# Reading a nanobody interface on a rubrerythrin domain

The starting design is a nanobody (VHH) modelled against a bacterial rubrerythrin diiron-binding domain-containing protein. Every structure and every effect on binding described here comes from computation, and none has been measured.

Target sequence: MSHQRNEPLDWNTMSIEDVLLLAIEDEEQARDYYRHAAGLTGNAHTRATLLRLSEMEQGHADQLRAELQELQMQKELETGIAD

Starting nanobody: QVQLVESGGGLVQPGGSLRLSCAASGSISGLSYMGWYRQAPGKQRELVAHISRFGRTNYADSVKGRFTISRDNAKNTVYLQMNSLKPEDTAVYYCNEGSGEDYDWFDPRPSPDDSWGQGTQVTVSS

A model of the two together, with the target as the first chain:
């Protein structure tokens, strides 16, 4: 399966919300990569390590999603107040 | 509520090309994956291609090198360029949009919360 990006990212036009969304995407793909690799190895110690790395990346993604939610709530309050 | 409008299906000879389009509107997630599944008569619906908001792609092995997915975020539209078409590509092609939270890049599966288009028929026949 292909997991490469079609085009390079343009950092100059990305908002902080875009950066958080990209970071979540990257963490979740790393989670999936480690989970997939764990299914391919025959070594039990290697498999356990890969599954642990996958869970670590899930934890990172969860934190970033919470940060994104907080940022989105702040934007809603600022927009509502300005209106 | 995400609404998906598909176009571009049709009848084509083997070796020919088609380009599918799918325009999305409504409350599209910032982490959405958009793309295409297909279903041939008597077969299960299968992934053809997905693309993330940031351009990361996922293709079924059977279409790699022949199909190219792309996304125009300004128009919320995804395109599937289908080249070197074969009779086994004959199917109804469904546009699909889903959130990234439960998505597995190595084992993608439809979620009950996914949005779907009505489908467009692609027929490859001599």
């Amino acid at each position: 399966m292909s997991h490469q990006r079609n085009e390079p990212l343009d950092w100059n036009t990305m908002s902080i919300e875009d950066v958080l969304l990209l970071a979540i995407e990257d963490e979740e793909q790393a989670r999936d990569y480690y989970r997939h690799a764990a299914g391919l190895t025959g070594n039990a110690h290697t498999r356990a390590t890969l599954l642990r790395l996958s869970e670590m990346e899930q934890g990172h993604a969860d934190q970033l999603r919470a940060e994104l939610q907080e940022l989105q709530m702040q934007k809603e309050l600022e927009t509502g107040i300005a209106d | 509520q995400v609404q998906l409008v598909e176009s571009g299906g049709g009848l084509v000879q083997p070796g020919g090309s088609l380009r599918l389009s799918c325009a999305a509107s409504g409350s599209i997630s910032g982490l959405s994956y958009m793309g295409w599944y297909r279903q041939a008569p008597g077969k299960q619906r299968e992934l053809v291609a997905h693309i993330s908001r940031f351009g990361r792609t996922n293709y079924a092995d059977s279409v790699k090198g022949r199909f190219t997915i792309s996304r125009d975020n300004a128009k919320n539209t995804v395109y599937l360029q289908m080249n070197s078409l074969k009779p086994e590509d004959t199917a109804v092609y469904y546009c699909n949009e889903g959130s990234g939270e439960d998505y597995d890049w190595f084992d993608p599966r439809p979620s009950p919360d996914d949005s779907w288009g009505q489908g467009t028929q692609v027929t490859v026949s001599s």

Residues are numbered sequentially along each chain, without an antibody numbering scheme.

The nanobody sits across the target's N-terminal loop and the neighboring helices. Its CDR2 lies where the loop meets an acidic helical stretch that includes target Glu25 and Asp26. CDR1 touches target Leu21 and Ile24, while CDR3 reaches target Arg31 through His36 and, farther along the chain, Arg65.

Each mutant is built on the reference, meaning the best design so far, and compared with it. All swaps are in the nanobody.

## 1. S52D

Ser52, in CDR2, hydrogen bonds to target Glu25. Replacing it with aspartate is strongly disfavored by the calculation, and the starting design remains the reference.

The mutant has no reliable pose from which to read contacts. The likely problem is that a hydroxyl able to donate a hydrogen bond has become a carboxylate, which would repel the glutamate.

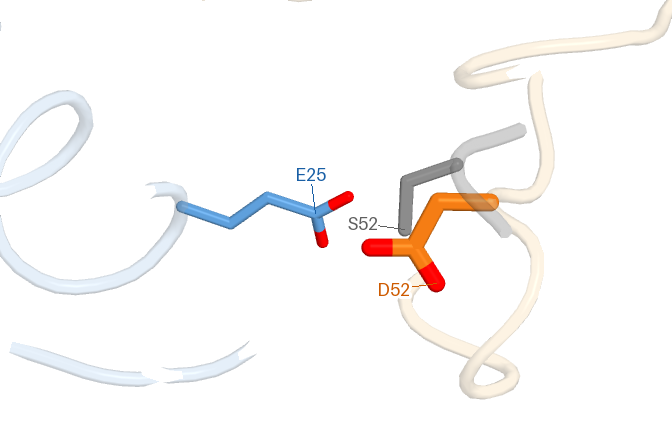
S52D is shown near target Glu25, with the old side chain gray, the new one orange and target residues blue, as in all the close-ups. Throughout, dashed lines are the polar contacts of just the one model drawn; the text goes by what most predictions agree on, which may be fewer bonds.

## 2. S52P/Y59K/P108A

Here proline replaces Ser52, the partner of target Glu25. The other swaps affect Tyr59 in CDR2 and Pro108 in CDR3, neither of which touches the target consistently. Predicted affinity decreases, and the swaps are dropped.

Again the placement is uncertain. Proline lacks the hydroxyl and restricts the backbone, so it is a reasonable suspect, but the other swaps could also disturb the loops.

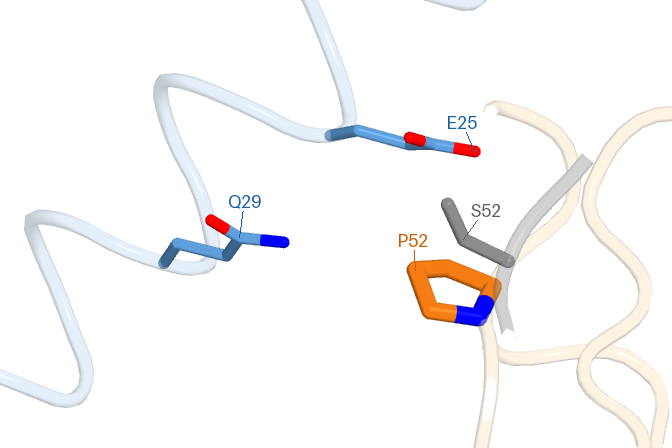
S52P is shown with target Glu25 and Gln29.

## 3. T57I

Thr57, in CDR2, only grazes target Ser2, His3, Gln4 and Asn6. With isoleucine here, predicted affinity is essentially unchanged, so the reference keeps threonine.

Ile57 rests against target Asn6 and forms a backbone-to-backbone hydrogen bond with Gln4. New contacts need not bring a net gain, perhaps especially along a terminal loop that may be flexible.

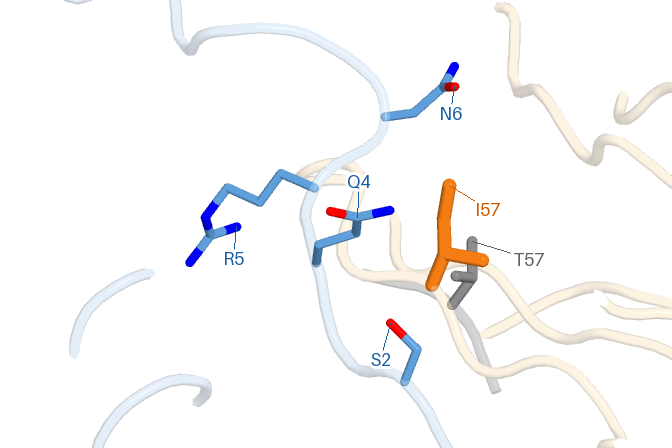
T57I is shown with target Ser2, Gln4, Arg5 and Asn6.

## 4. F54I/G55D/T57N

All these swaps fall in CDR2. Phe54 packs against target Leu9, Met14, Asp18, Leu21, Leu22 and Glu25, and its backbone bonds to Arg5. Gly55 makes a backbone-to-backbone hydrogen bond with target Asn6, while Thr57 brushes the same loop. The combination is predicted to weaken binding and is not kept.

No dependable pose emerges. Isoleucine may fill the ring's space poorly, and aspartate may resist a backbone shape that glycine adopts easily. This mutant cannot separate those effects from that of Asn57.

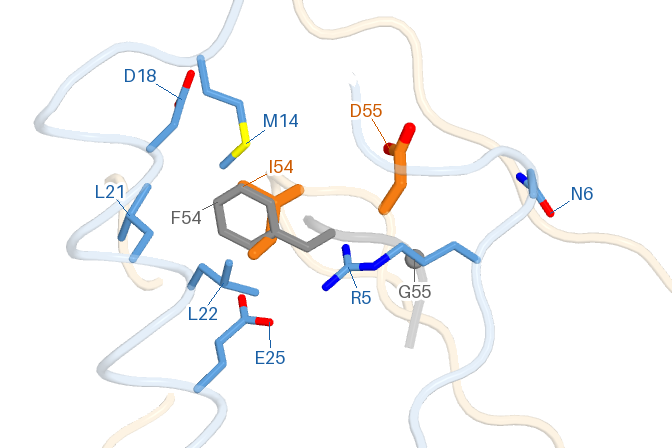
F54I and G55D are shown with target Arg5, Asn6, Met14, Asp18, Leu21, Leu22 and Glu25.

## 5. T57L

Leucine now replaces Thr57 at its light contact with the target's N-terminal loop. The calculation has no clear preference between them, and the reference stands.

Leu57 packs against target Arg5, and the nanobody's Arg56 picks up a contact with target Glu25. As with isoleucine, extra hydrophobic surface here seems to count for little.

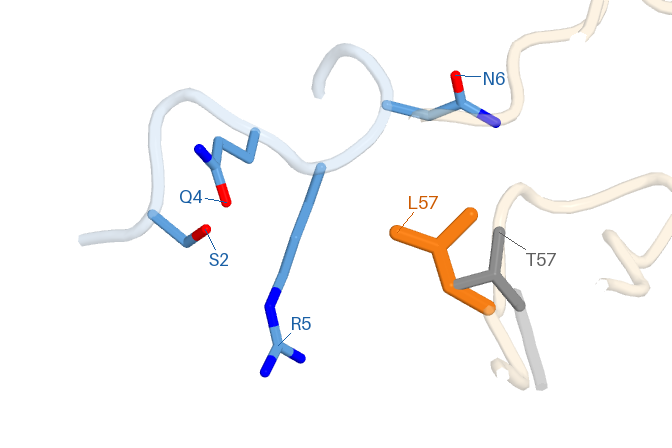
T57L is shown with target Ser2, Gln4, Arg5 and Asn6.

## 6. T57A

This swap trims Thr57 to a methyl group, removing most of the side chain that skims the target loop. Predicted binding stays about level, and threonine is retained.

Ala57 makes only a glancing contact with target Asn6. Since larger and smaller side chains fare alike, position 57 probably contributes little through its side chain.

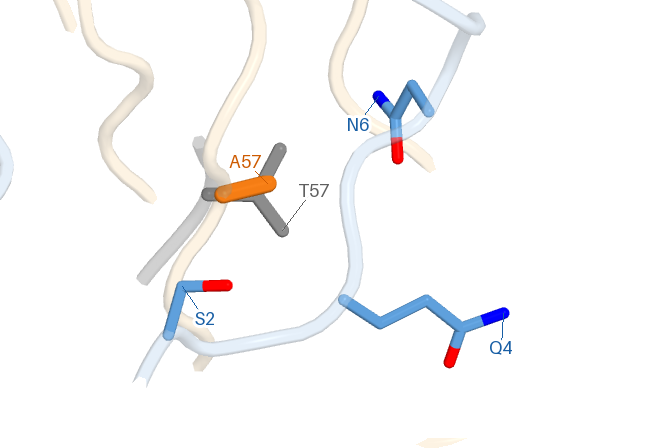
T57A is shown with target Ser2, Gln4 and Asn6.

## 7. R56Y

Arg56, in CDR2, forms salt bridges with target Glu25 and Asp26 and packs against His3, Arg5 and Gln29. Its positive charge also lies close to that of target Arg5. Tyrosine is predicted to strengthen binding, and this mutant becomes the reference.

Tyr56 packs against all of those target residues and hydrogen bonds to Asp26. Elsewhere, the nanobody's Arg53 gains a backbone bond to target Glu25, and its Glu101 gains a salt bridge with target Arg65. A neutral ring with a polar tip plausibly suits this mixed-charge site because it engages the acids without repelling Arg5.

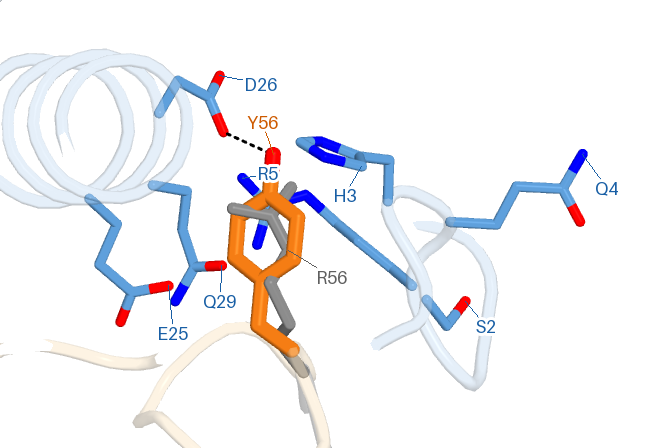
R56Y is shown with target Ser2, His3, Gln4, Arg5, Glu25, Asp26 and Gln29.

## 8. F54V/S99G

Phe54 lies against the patch formed by target Leu9, Met14, Leu21 and Leu22, whereas Ser99, in CDR3, scarcely reaches target Arg65. With valine and glycine in their places, predicted affinity decreases sharply. Neither swap is carried forward.

The model cannot place this mutant with confidence. Valine would leave much of the ring's space empty, which is the likelier cause, although glycine could also loosen CDR3.

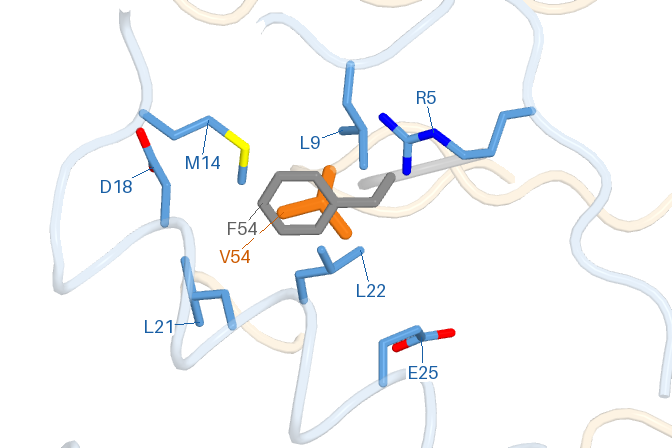
F54V is shown with target Arg5, Leu9, Met14, Asp18, Leu21, Leu22 and Glu25.

## 9. W105T

Trp105, in CDR3, packs against target Gln29 and makes a backbone hydrogen bond with Asp32. Threonine is predicted to diminish binding, so tryptophan stays.

Thr105 keeps the backbone bond, packs against target Asp32 and adds hydrogen bonds to Gln29 and Asp32. Meanwhile, the salt bridge from the nanobody's Glu101 to target Arg65 disappears. Exposed hydrogen bonds must compete with water, and these may not make up for a broad ring that covers the helix and perhaps braces CDR3.

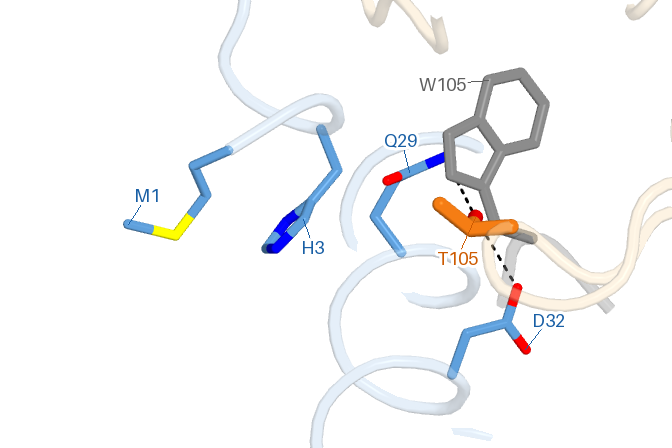
W105T is shown with target Met1, His3, Gln29 and Asp32.

## 10. E101R

Glu101, in CDR3, packs against target Arg65, forms a salt bridge with it, and bonds through its backbone to Arg31. Reversing the charge is favored by the calculation, and Arg101 joins the reference.

The arginine keeps the backbone bond and the packing but forms its salt bridge with target Asp62. Its length probably lets it lie along Arg65 while delivering its charge to the acid. It may also help that the target is acidic overall.

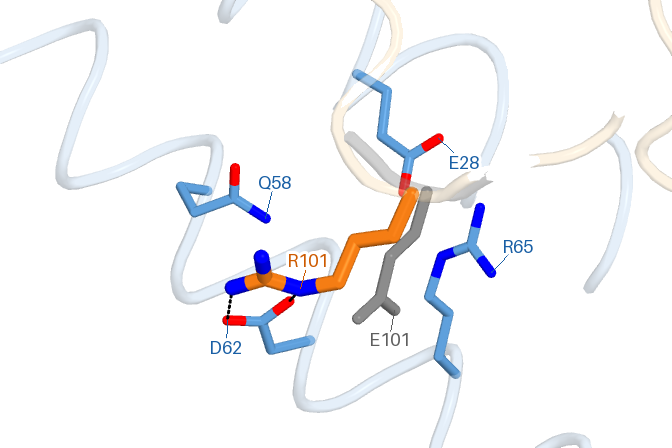
E101R is shown with target Glu28, Gln58, Asp62 and Arg65.

## 11. R101A

Alanine now replaces Arg101, which bridges to target Asp62, packs against Arg65 and makes a backbone bond to Arg31. Predicted affinity decreases, and the reference keeps arginine.

Ala101 preserves the contacts with target Arg31 and Arg65 but cannot form the salt bridge. Packing also shifts a little around the nanobody's Ser52, Phe54 and Asp104. Together with the previous mutant, this suggests that pairing with target Asp62 is what makes arginine useful.

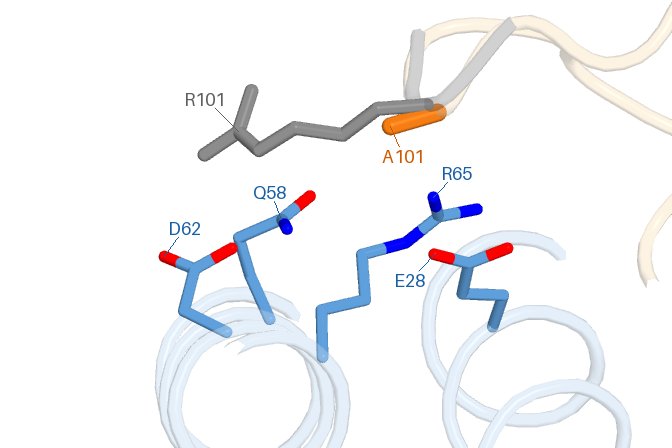
R101A is shown with target Glu28, Gln58, Asp62 and Arg65.

## 12. R53Y/G100S/F106Y

Arg53, in CDR2, has a salt bridge with target Asp18 and a backbone bond to Glu25. In CDR3, Gly100 is only just in contact with target Arg65, and Phe106 packs against Met1, His3, Asp32, Tyr33 and His36. Together the swaps are predicted to boost binding, and all enter the reference.

Tyr53 keeps the backbone bond and gives up the salt bridge. Ser100 hydrogen bonds to target Glu28 and Arg65 and, through its backbone, to Arg31. Tyr106 still lies against target Asp32, Tyr33 and His36 and now hydrogen bonds to His3. Serine's new bonds are an appealing explanation, but no swap is tested alone, so the credit belongs to the set.

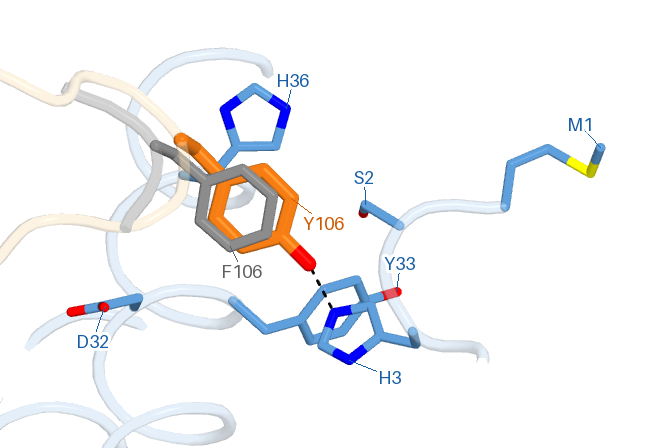
F106Y is shown with target Met1, Ser2, His3, Asp32, Tyr33 and His36.

## 13. L31F/S52G/R101Q

Leu31, in CDR1, packs against target Leu21, Ile24 and Glu25. Ser52 hydrogen bonds to target Glu25, and Arg101 pairs with target Asp62. Changing them together is predicted to weaken binding greatly, leaving the reference as it was.

There is no trustworthy pose to inspect. Glycine removes the hydroxyl and glutamine removes the charge, so the loss of polar anchors could explain the result. The effect of Phe31 cannot be read from this combination.

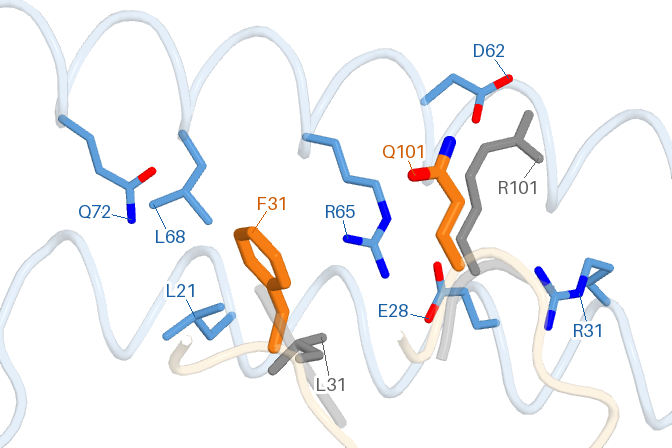
L31F and R101Q are shown with target Leu21, Glu28, Arg31, Asp62, Arg65, Leu68 and Gln72.

## 14. Y56M

In the reference, Tyr56 packs against target His3, Gln4, Arg5, Glu25 and Gln29 and hydrogen bonds to Arg5 and Asp26. Methionine is disfavored by the calculation and is not adopted.

Met56 touches only target His3, Gln4 and Arg5, losing the hydrogen bonds and the reach to the helix. Contacts gained by the nanobody's Ile69 and Arg101 do not compensate. A neutral side chain is apparently not enough here, and tyrosine's value may lie in spanning loop and helix.

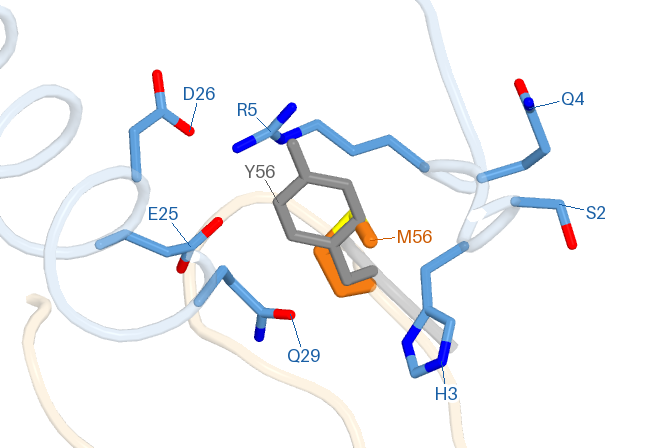
Y56M is shown with target Ser2, His3, Gln4, Arg5, Glu25, Asp26 and Gln29.

## 15. F54M

This mutant changes only Phe54, which here packs against target Leu9, Asp18, Leu21, Leu22 and Glu25. With methionine, predicted affinity decreases steeply, so phenylalanine remains.

Met54 keeps the backbone bonds to target Arg5 and Glu25 but no longer reaches Leu9 or Asp18. Contacts also shift around the nanobody's Leu31, Ile69 and Arg101. The site seems to need the breadth and rigidity of a ring, which also fits the earlier mutants containing isoleucine or valine.

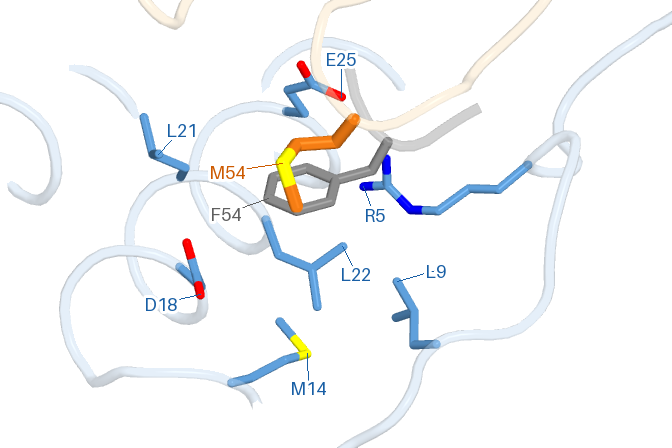
F54M is shown with target Arg5, Leu9, Met14, Asp18, Leu21, Leu22 and Glu25.

## 16. L31F/G98A

Leu31 lies against target Leu21, Ile24 and Glu25, while Gly98, in CDR3, has no lasting contact with the target. The pair of swaps is favored by the calculation, and both are kept.

Phe31 packs against target Leu21 and Ile24, and Ala98 makes no consistent contact, so the contacts do not explain the gain. The ring may cover the hydrophobic patch better, or alanine may stiffen CDR3. Phenylalanine is evidently tolerated, which points to the other swaps as the likelier trouble in mutant 13.

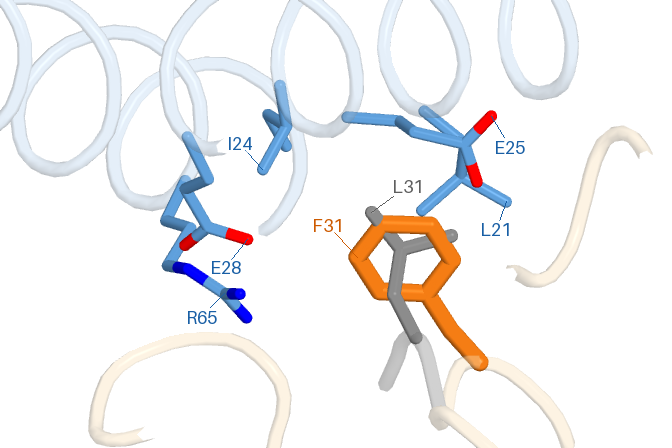
L31F is shown with target Leu21, Ile24, Glu25, Glu28 and Arg65.

## The resulting design

The best design overall is mutant 16, which carries L31F/R53Y/R56Y/G98A/G100S/E101R/F106Y. Its predicted binding is much stronger than that of the starting nanobody, and its interface is modelled with confidence.

Final nanobody: QVQLVESGGGLVQPGGSLRLSCAASGSISGFSYMGWYRQAPGKQRELVAHISYFGYTNYADSVKGRFTISRDNAKNTVYLQMNSLKPEDTAVYYCNEASSRDYDWYDPRPSPDDSWGQGTQVTVSS

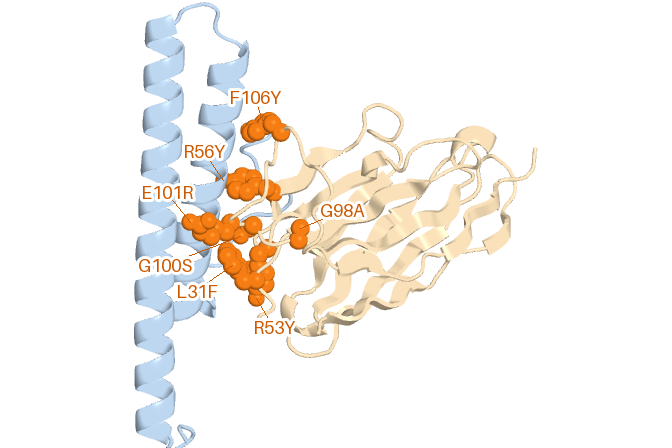
The whole final complex is shown with the target pale blue, the nanobody pale orange and the side chains that differ from the start as orange spheres.

## What this target wants from a binder

In CDR2, the predictions favor phenylalanine at 54 against the target's Leu9, Met14, Leu21 and Leu22 patch, and tyrosine at 56 between target Arg5 and Asp26. They also support keeping the small hydrogen bond donor Ser52 beside target Glu25. Position 57 accepts several side chains with little predicted effect.

In CDR3, they favor a long, positive side chain at 101 to reach target Asp62, and tryptophan at 105 over target Gln29 and Asp32. Ser100, facing target Glu28 and Arg65, is favored as part of a set with Tyr53 and Tyr106. Likewise, Phe31 in CDR1, against target Leu21 and Ile24, is favored together with Ala98.

The predictions argue against placing an acid at 52, replacing the rings at 54, 56 or 105 with smaller or more flexible side chains, and giving up the positive charge at 101.